Researcher: The target is acyl carrier protein from Myxococcia, possibly only one domain of it, and the binder is a nanobody, numbered sequentially along its chain.

Target sequence: MGSQGPDIDRTAFTEPISTERGTAMIARDELLNTFRRIASEVAEKEIPLPTETTPISDLGIDSLGMLEIVGSMEREFQIQIPDDQLVGISTVAQLVDLVQKRTDKVA
Starting nanobody: DVQLQASGGGSVQAGGSLRLSCVASQNMEDFGTTGWYRQVPGSQRERVALIYRGRAIYAGSVEGRFTISRDNAKNSIYLQMNNLKPEDSAVYYCRAYDRTTYWGQGTQVTVSS

Predicted structure:
Amino acid sequence: MGSQGPDIDRTAFTEPISTERGTAMIARDELLNTFRRIASEVAEKEIPLPTETTPISDLGIDSLGMLEIVGSMEREFQIQIPDDQLVGISTVAQLVDLVQKRTDKVA
Amino acid sequence: DVQLQASGGGSVQAGGSLRLSCVASQNMEDFGTTGWYRQVPGSQRERVALIYRGRAIYAGSVEGRFTISRDNAKNSIYLQMNNLKPEDSAVYYCRAYDRTTYWGQGTQVTVSS
């Protein structure tokens, strides 16, 4: 029995596959980059992403533009955000937290 | 590829009315948000009216005078503009979002005093 077993190096690799893409949490960086892209389209100007506490209105985005961003993110991530959860959302962090929560689904 | 065709612009006297139409090449139900924008040359494009989850929402400058509506059977949105003012003169654009922003060709609205 002097041969090396080739199966020991491949079967130990199965653990990472147990995470399905549909159950994986979307990285916050991806959400922030998507927000910046959509907000730039809505504001029709480049939006830097330096702080999450910035009020969305300070980005030059009015209340109609806010709804346009929300709808675009809902479409992008295939989620629906209940209207009552949009009450009091005014900062980038609050919106991204809410989108992230809606994409966190437990099978 | 999504195509949007805006029409219905024209010239009217102040106090008059116009109805804009925008026809999409696919079902309007496929879009998350749709709406009308306008632009005066040299100025930033501004939002006029938006349909969000079936609700019509307006910029304050047009609320009470303009009505946005959607007809899914015709793949269309409309903007009924009443009591028009010279300040409403602009090129009007429709917009729709389905993973990418789609703009219609502009339609000119001119309101003479």

Every structure and every change in binding discussed here is computed; none has been measured at the bench.

Start with a double variant in CDR2, L50T with R53L. Would that pair be a step backward for this binder?

Modeller: Yes, predicted binding worsens by a large margin, so the starting design remains the incumbent. There, the binder's L50 rests against the target's L64, while its R53 forms salt bridges with E74 and D83 and a side-chain H-bond to the backbone of I81. The variant has no reliably modelled placement, so its new contacts can't be read. A likely reason for the drop is that leucine has no charge to offer those two acids, but the mutations came together and L50T may share the blame.

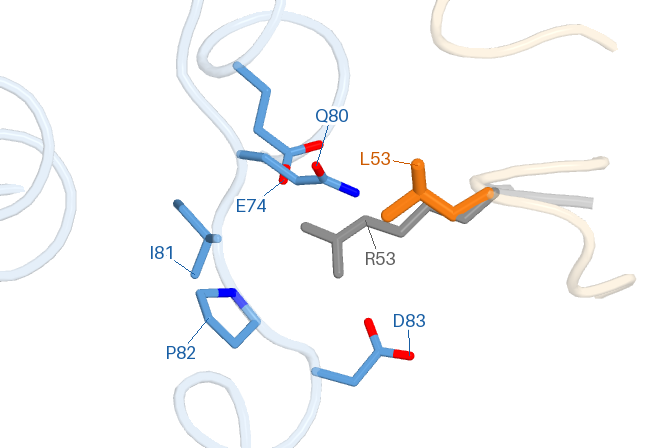
The R53L mutation laid onto the earlier design's pose, near target residues E74, I81 and D83, with the old side chain gray, the new one orange and the target's residues blue. In every panel, a dashed line is a polar contact in that particular model; the text follows the consensus of the predictions, so the two can differ.

Researcher: Thinking about Y52F in CDR2 with Y97L in CDR3. Worth it?

Modeller: Probably, yes. A gain in binding is predicted, and both mutations carry forward into a new incumbent. Y52 touches the target's L67; F52 keeps that contact and adds V70 and G71. Y97 lies against S72, whereas L97 lies against E68. In CDR3, the backbones of D98, R99 and T101 also gain H-bonds to the target's S72, R37 and E41. Losing a polar hydroxyl probably suits F52's nonpolar surroundings, though the gain can't be divided between the two mutations.

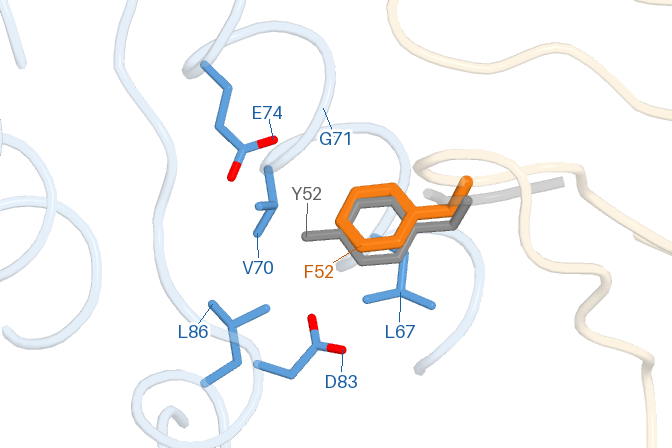
The Y52F mutation, with target residues L67, V70 and G71 among those drawn.

Researcher: Next, two neighbours in CDR1: G32N and T33V. Would this be considered an affinity-maturing change?

Modeller: No, it is predicted to erode affinity, and the incumbent stays. G32 only grazes the target's G71, S72 and R75. N32 does more on paper: its side chain H-bonds to R75 and to the backbone of G71. V33 keeps T33's contact with E68. Meanwhile F52 loses V70 and G71, and the T101 backbone loses its H-bond to E41. Those losses may outweigh the new H-bonds, but the model doesn't show which mutation causes them.

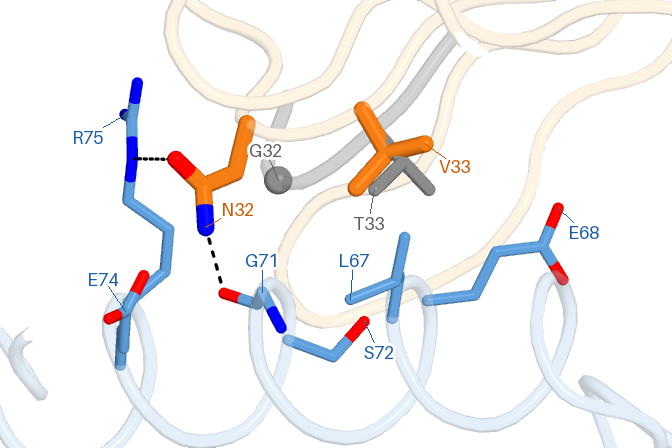
The G32N and T33V mutations, beside target residues E68, G71 and R75.

Researcher: Would I57F in CDR2, combined with D98S in CDR3, be a step backward?

Modeller: No, a step forward in predicted binding. Both mutations join the incumbent. I57 touches the target's L64 and L67; F57 holds only L67 at this stage. D98 has a salt bridge with R75 as well as a backbone H-bond to S72, and S98 keeps just the H-bond. L50 picks up L67, and the F31 backbone gains an H-bond to R75 while D30's is lost, as is T101's to E41. On balance the contacts don't explain the gain. They do suggest that the salt bridge at position 98 is dispensable in this combination.

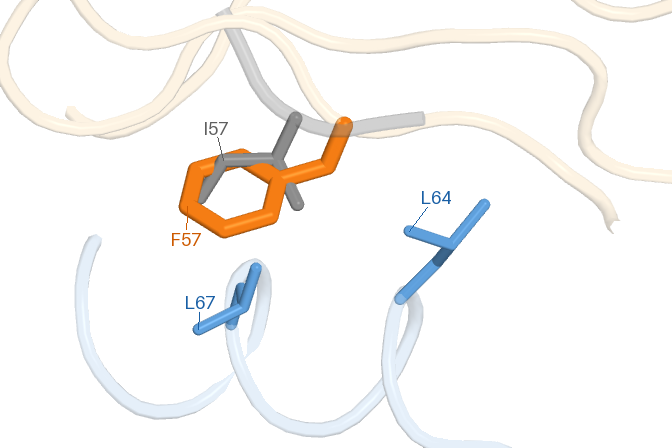
The I57F mutation, with target residues L64 and L67.

Researcher: Thinking about E29S in CDR1, on its own. Worth it?

Modeller: Not for binding; essentially no change is predicted, so the incumbent stands. E29 reaches the target's R75 through a backbone H-bond, and S29 does the same. Since the contact is made by the backbone, swapping an acidic side chain for a small polar one probably matters little.

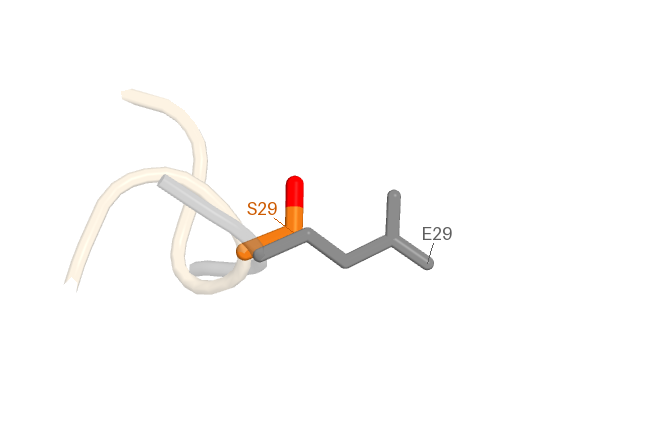
The E29S mutation, with no target residue close enough to be drawn.

Researcher: Back to CDR3, with R99I and T101A. Would that be considered affinity-maturing?

Modeller: Yes, the pair is predicted to mature affinity, and both mutations are carried forward. R99 has a salt bridge with the target's E76 and a backbone H-bond to R37. I99 gives up both, but keeps touching E76 and gains the side chain of I38. Position 101 sits at the edge of E41 before and after. A nonpolar side chain against I38 may repay the lost salt bridge, though T101A could contribute too.

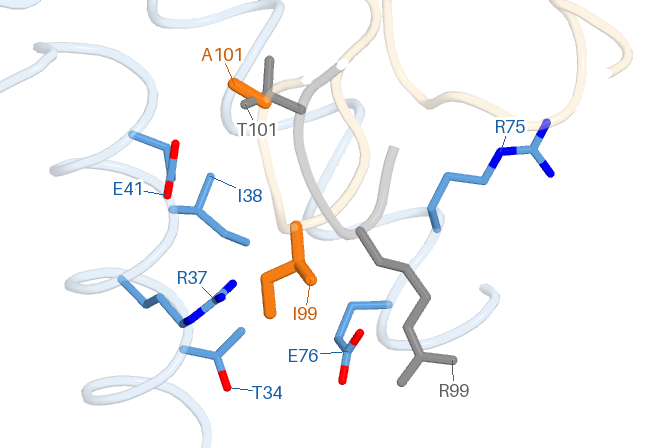
The R99I and T101A mutations, near target residues I38, E41 and E76.

Researcher: Would G32A with T34L, both in CDR1, be a step backward?

Modeller: Yes, predicted binding worsens, and the incumbent is unchanged. G32 lies at the margin of G71, S72 and R75; A32 settles more firmly against G71 and R75. Position 34 has no lasting contact with the target as either threonine or leucine. The listed contacts therefore don't explain the loss, and either mutation could be responsible. As with G32N, more contact at position 32 doesn't bring better predicted binding.

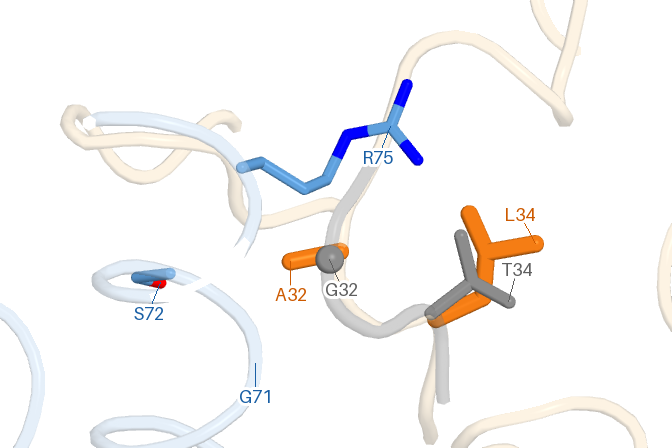
The G32A and T34L mutations, near target residues G71, S72 and R75.

Researcher: Thinking about F31N in CDR1 together with A101T, which restores the original CDR3 residue. Worth it?

Modeller: Probably not; binding is predicted to fall a long way. The incumbent keeps F31 and A101. Position 31 only skirts the target's R75 with either residue, and T101 loses even the marginal contact A101 has with E41. The larger changes are elsewhere: F52 loses G71, R95 loses its side-chain H-bond to the backbone of E41, and the S98 backbone loses its H-bond to S72. Y37 gains contact with E68. Those lost contacts fit the fall, but they don't separate the two mutations.

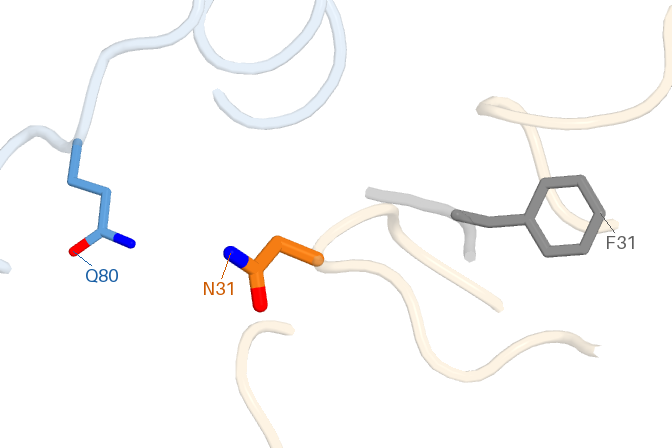
The F31N mutation, with the old binder laid onto the new pose and target residue Q80 drawn.

Researcher: E29S again, now with T100R in CDR3. Would this be considered an affinity-maturing change?

Modeller: No, predicted affinity stays flat, and neither mutation is adopted. S29 again keeps the backbone H-bond to the target's R75. Position 100 lies at the fringe of E41, and R100 comes no closer to a firm contact than T100 does. A positive charge near an acid sounds promising, but here no salt bridge forms, which probably explains the lack of benefit.

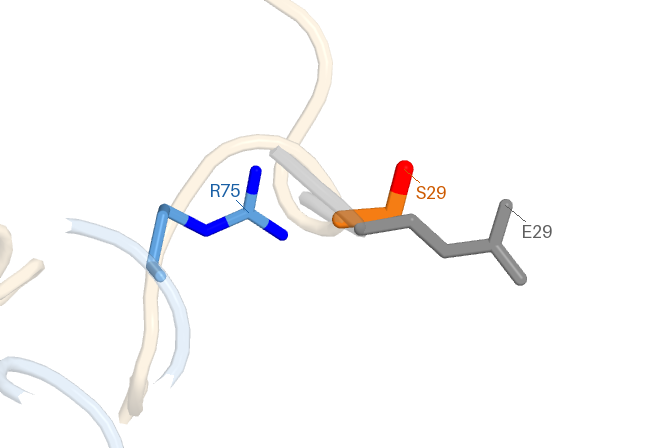
The E29S mutation, with target residue R75.

Researcher: Would G32R in CDR1 with R55N in CDR2 be a step backward?

Modeller: Yes, and a large one by prediction; the incumbent stays. R32 reaches the target's G71 but brings its positive charge close to that of R75. At position 55, arginine's salt bridge with D83 is reduced to a glancing contact by asparagine. R95 also loses its H-bond to the backbone of E41, and I99 loses I38. Both mutations look unfavourable on charge grounds, though their shares of the loss can't be separated.

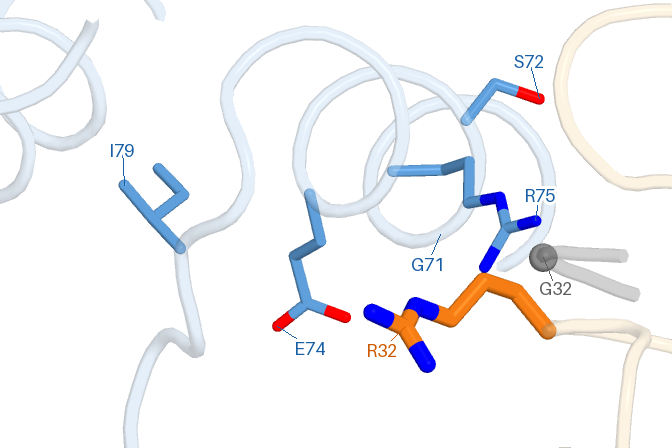
The G32R mutation, near target residues G71, S72 and R75.

Researcher: Thinking about F31W in CDR1 and R53N in CDR2. Worth it?

Modeller: Probably not; predicted binding falls, and the incumbent holds. W31 is as peripheral to R75 as F31. N53 keeps an H-bond to the target's E74 but loses both salt bridges, to E74 and D83, and the H-bond to the backbone of I81. F52 and F57 gain contact with D83, and F52 also with E74, while I99 loses I38. The likeliest reason is that neutral asparagine can't replace arginine's charge between two acids, although F31W isn't cleared.

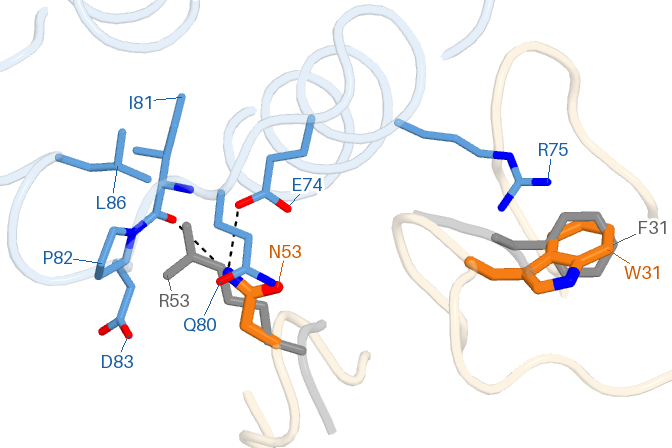
The R53N and F31W mutations, near target residues E74, R75, I81 and D83.

Researcher: A single mutation in CDR2 now: A56T. Would it be considered affinity-maturing?

Modeller: Yes, it is predicted to mature affinity, and T56 enters the incumbent. Neither A56 nor T56 has a lasting contact with the target, so any effect is indirect. F57 regains L64 alongside L67. Against that, R47 loses G65 and its H-bond to the backbone of V42, and L50 loses L64. The gain belongs to A56T alone, but the contacts don't explain it.

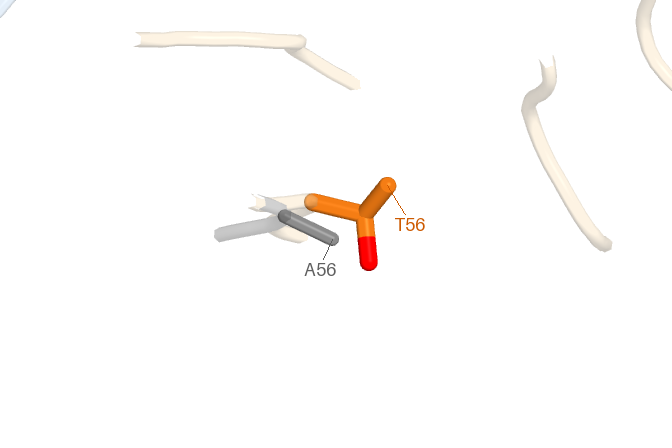
The A56T mutation, with no target residue close enough to be drawn.

Researcher: Would G32F in CDR1 plus S98N in CDR3 be a step backward?

Modeller: Yes, predicted binding worsens greatly, and the incumbent stays. F32 lies against the target's G71, S72 and R75, a fuller contact than glycine's. N98 loses the backbone H-bond to S72 that S98 makes, and only brushes R75. The E29 backbone also loses R75, T33 loses E68 and F52 loses V70, while R47 and Q44 gain contacts. A broad aromatic contact at position 32 evidently doesn't offset the rest in the model, but blame can't be assigned to one mutation.

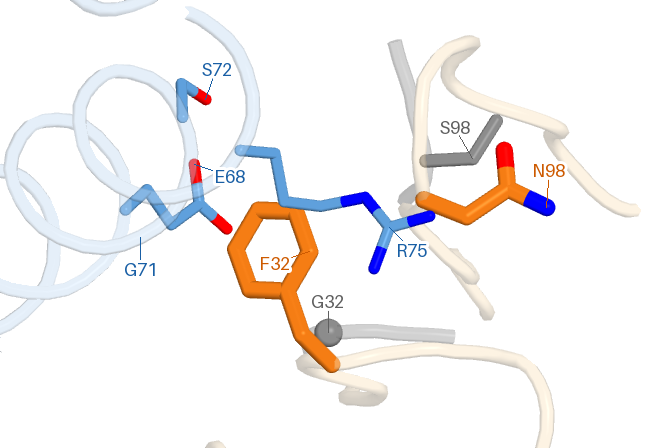
The G32F and S98N mutations, with the old binder laid onto the new pose and target residues G71, S72 and R75 among those drawn.

Researcher: Thinking about I99Y in CDR3, alone. Worth it?

Modeller: Probably not; binding is predicted to fall, so I99 stays in the incumbent. I99 touches the target's I38 and E76. Y99 keeps E76 and adds T34 and R37, but loses I38, even as R95 gains an H-bond to the backbone of E41. A compact nonpolar side chain probably suits I38 better than a larger one carrying a polar hydroxyl.

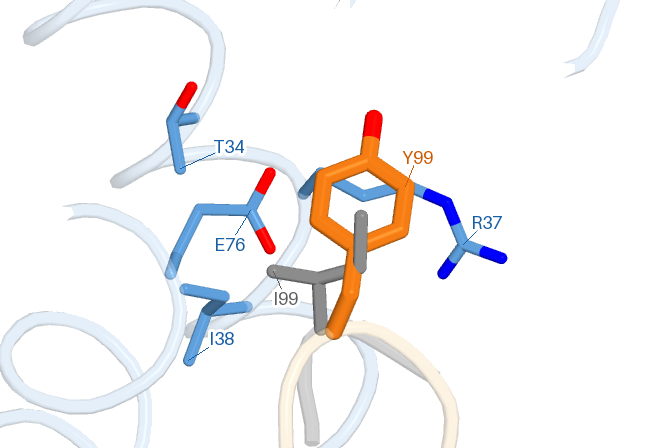
The I99Y mutation, near target residues T34, R37, I38 and E76.

Researcher: Two more positions in CDR2: L50P and F57M. Would this be considered an affinity-maturing change?

Modeller: No, it is predicted to erode affinity, and the incumbent is kept. L50 rests on the target's E68, which P50 hardly reaches. F57 spans L64 and L67; M57 keeps only L64. F52 loses V70 and G71, and although R53 takes up contact with both, predicted binding still drops. The reduced nonpolar contact is a plausible reason, with the two mutations' effects entangled.

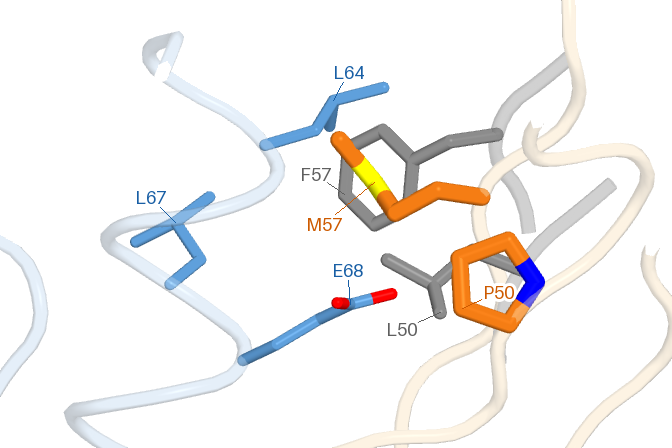
The F57M and L50P mutations, near target residues L64, L67 and E68.

Researcher: Would R53S in CDR2 with R95S in CDR3 be a step backward?

Modeller: Yes, a large one by prediction, and the incumbent keeps both arginines. R53 has salt bridges with the target's E74 and D83 and an H-bond to the backbone of I81; S53 is left skimming E74. R95 has a salt bridge with E68, and S95 merely skirts it. Losing two positive charges that face acids probably explains much of the fall, though not how much each one matters.

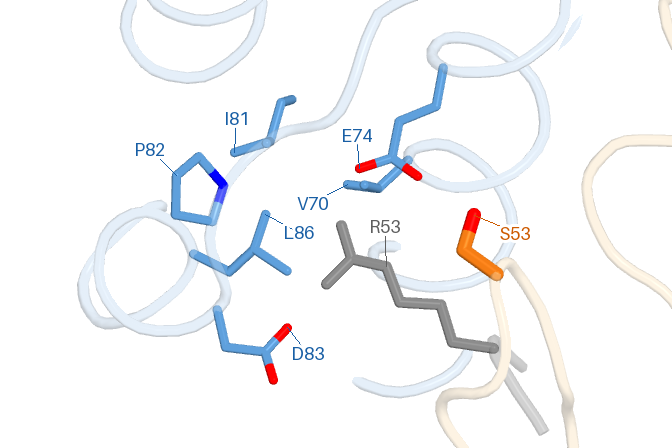
The R53S mutation, with target residues E74, I81 and D83 among those drawn.

Researcher: Thinking about D30A in CDR1 and L97I in CDR3. Worth it?

Modeller: Probably not; binding is predicted to fall sharply, and the incumbent stays. D30 has only a marginal contact with the target's R75, which A30 loses. I97 still touches E68, as L97 does. Around them, the E29 backbone loses R75 and I99 loses both I38 and E76, while R47 gains contacts. The I99 losses may matter, but nothing here shows which mutation triggers them.

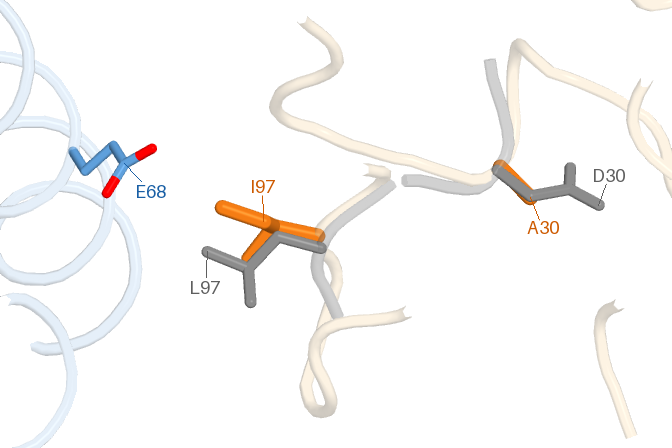
The L97I and D30A mutations, with the old binder laid onto the new pose and target residue E68 drawn.

Researcher: And R53P in CDR2 with S98Y in CDR3: would that be considered affinity-maturing?

Modeller: No, affinity is predicted to erode badly, and neither mutation is adopted. Y98 keeps the backbone H-bond to the target's S72 and adds contact with R75 and E76, including an H-bond to E76. P53, however, has no lasting contact, so the salt bridges to E74 and D83 and the H-bond to I81 all go. Proline's lack of charge is the likely problem, although S98Y isn't cleared.

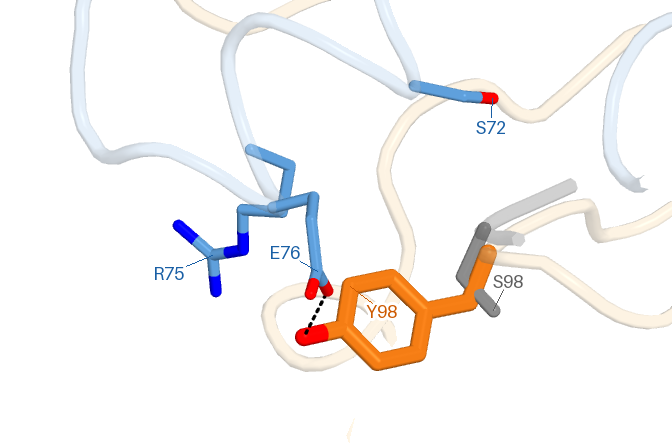
The S98Y mutation, near target residues S72, R75 and E76.

Researcher: So which design is the overall best?

Modeller: The one that became the incumbent with A56T. It carries Y52F, A56T, I57F, Y97L, D98S, R99I and T101A, and is predicted to bind far better than the starting nanobody.

Final design: DVQLQASGGGSVQAGGSLRLSCVASQNMEDFGTTGWYRQVPGSQRERVALIFRGRTFYAGSVEGRFTISRDNAKNSIYLQMNNLKPEDSAVYYCRALSITAYWGQGTQVTVSS

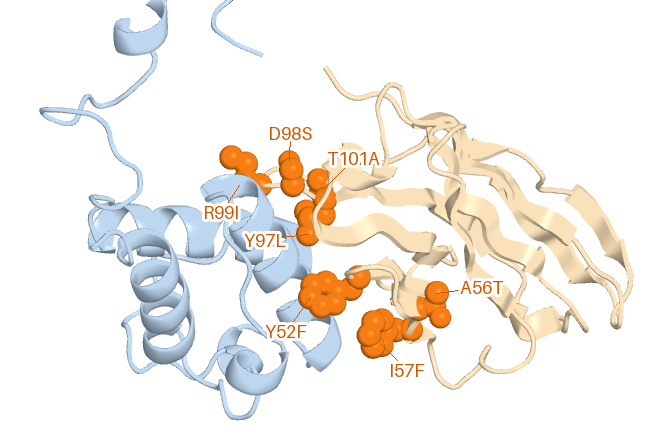
The whole final complex, with the target pale blue, the binder pale orange and the side chains that differ from the start shown as orange spheres.

Researcher: What does this target want from a binder?

Modeller: The predictions favor positive charge facing its acids. R53 is the clearest case: leucine, asparagine, serine and proline all accompany a loss, though always with a second mutation. R55 facing D83 and R95 facing E68 look worth keeping too, on one paired variant each. R45 and R47 also form salt bridges, with E44 and with D62 and E68, but were never varied.

Beside the charges, the predictions favor nonpolar side chains: F52 over L67, V70 and G71, F57 over L64 and L67, and I99 against I38. Only at position 99 does a single mutation support the choice, with isoleucine preferred to tyrosine. L50 and L97 belong to the best design, but their own effects remain unseparated.

The predictions favor leaving G32 as glycine. Asparagine, alanine, arginine and phenylalanine all come with losses despite added contacts, again always in pairs. Avoid placing positive charge near R75 there. At position 98, serine with its backbone H-bond to S72 is the safer choice; the asparagine and tyrosine variants both fall, each with a partner mutation. Position 29 tolerates serine, and T56 helps for reasons the contacts don't reveal.

Above all, a new contact is not a gain in itself: several losing variants add contacts while giving up a salt bridge or nonpolar contact elsewhere.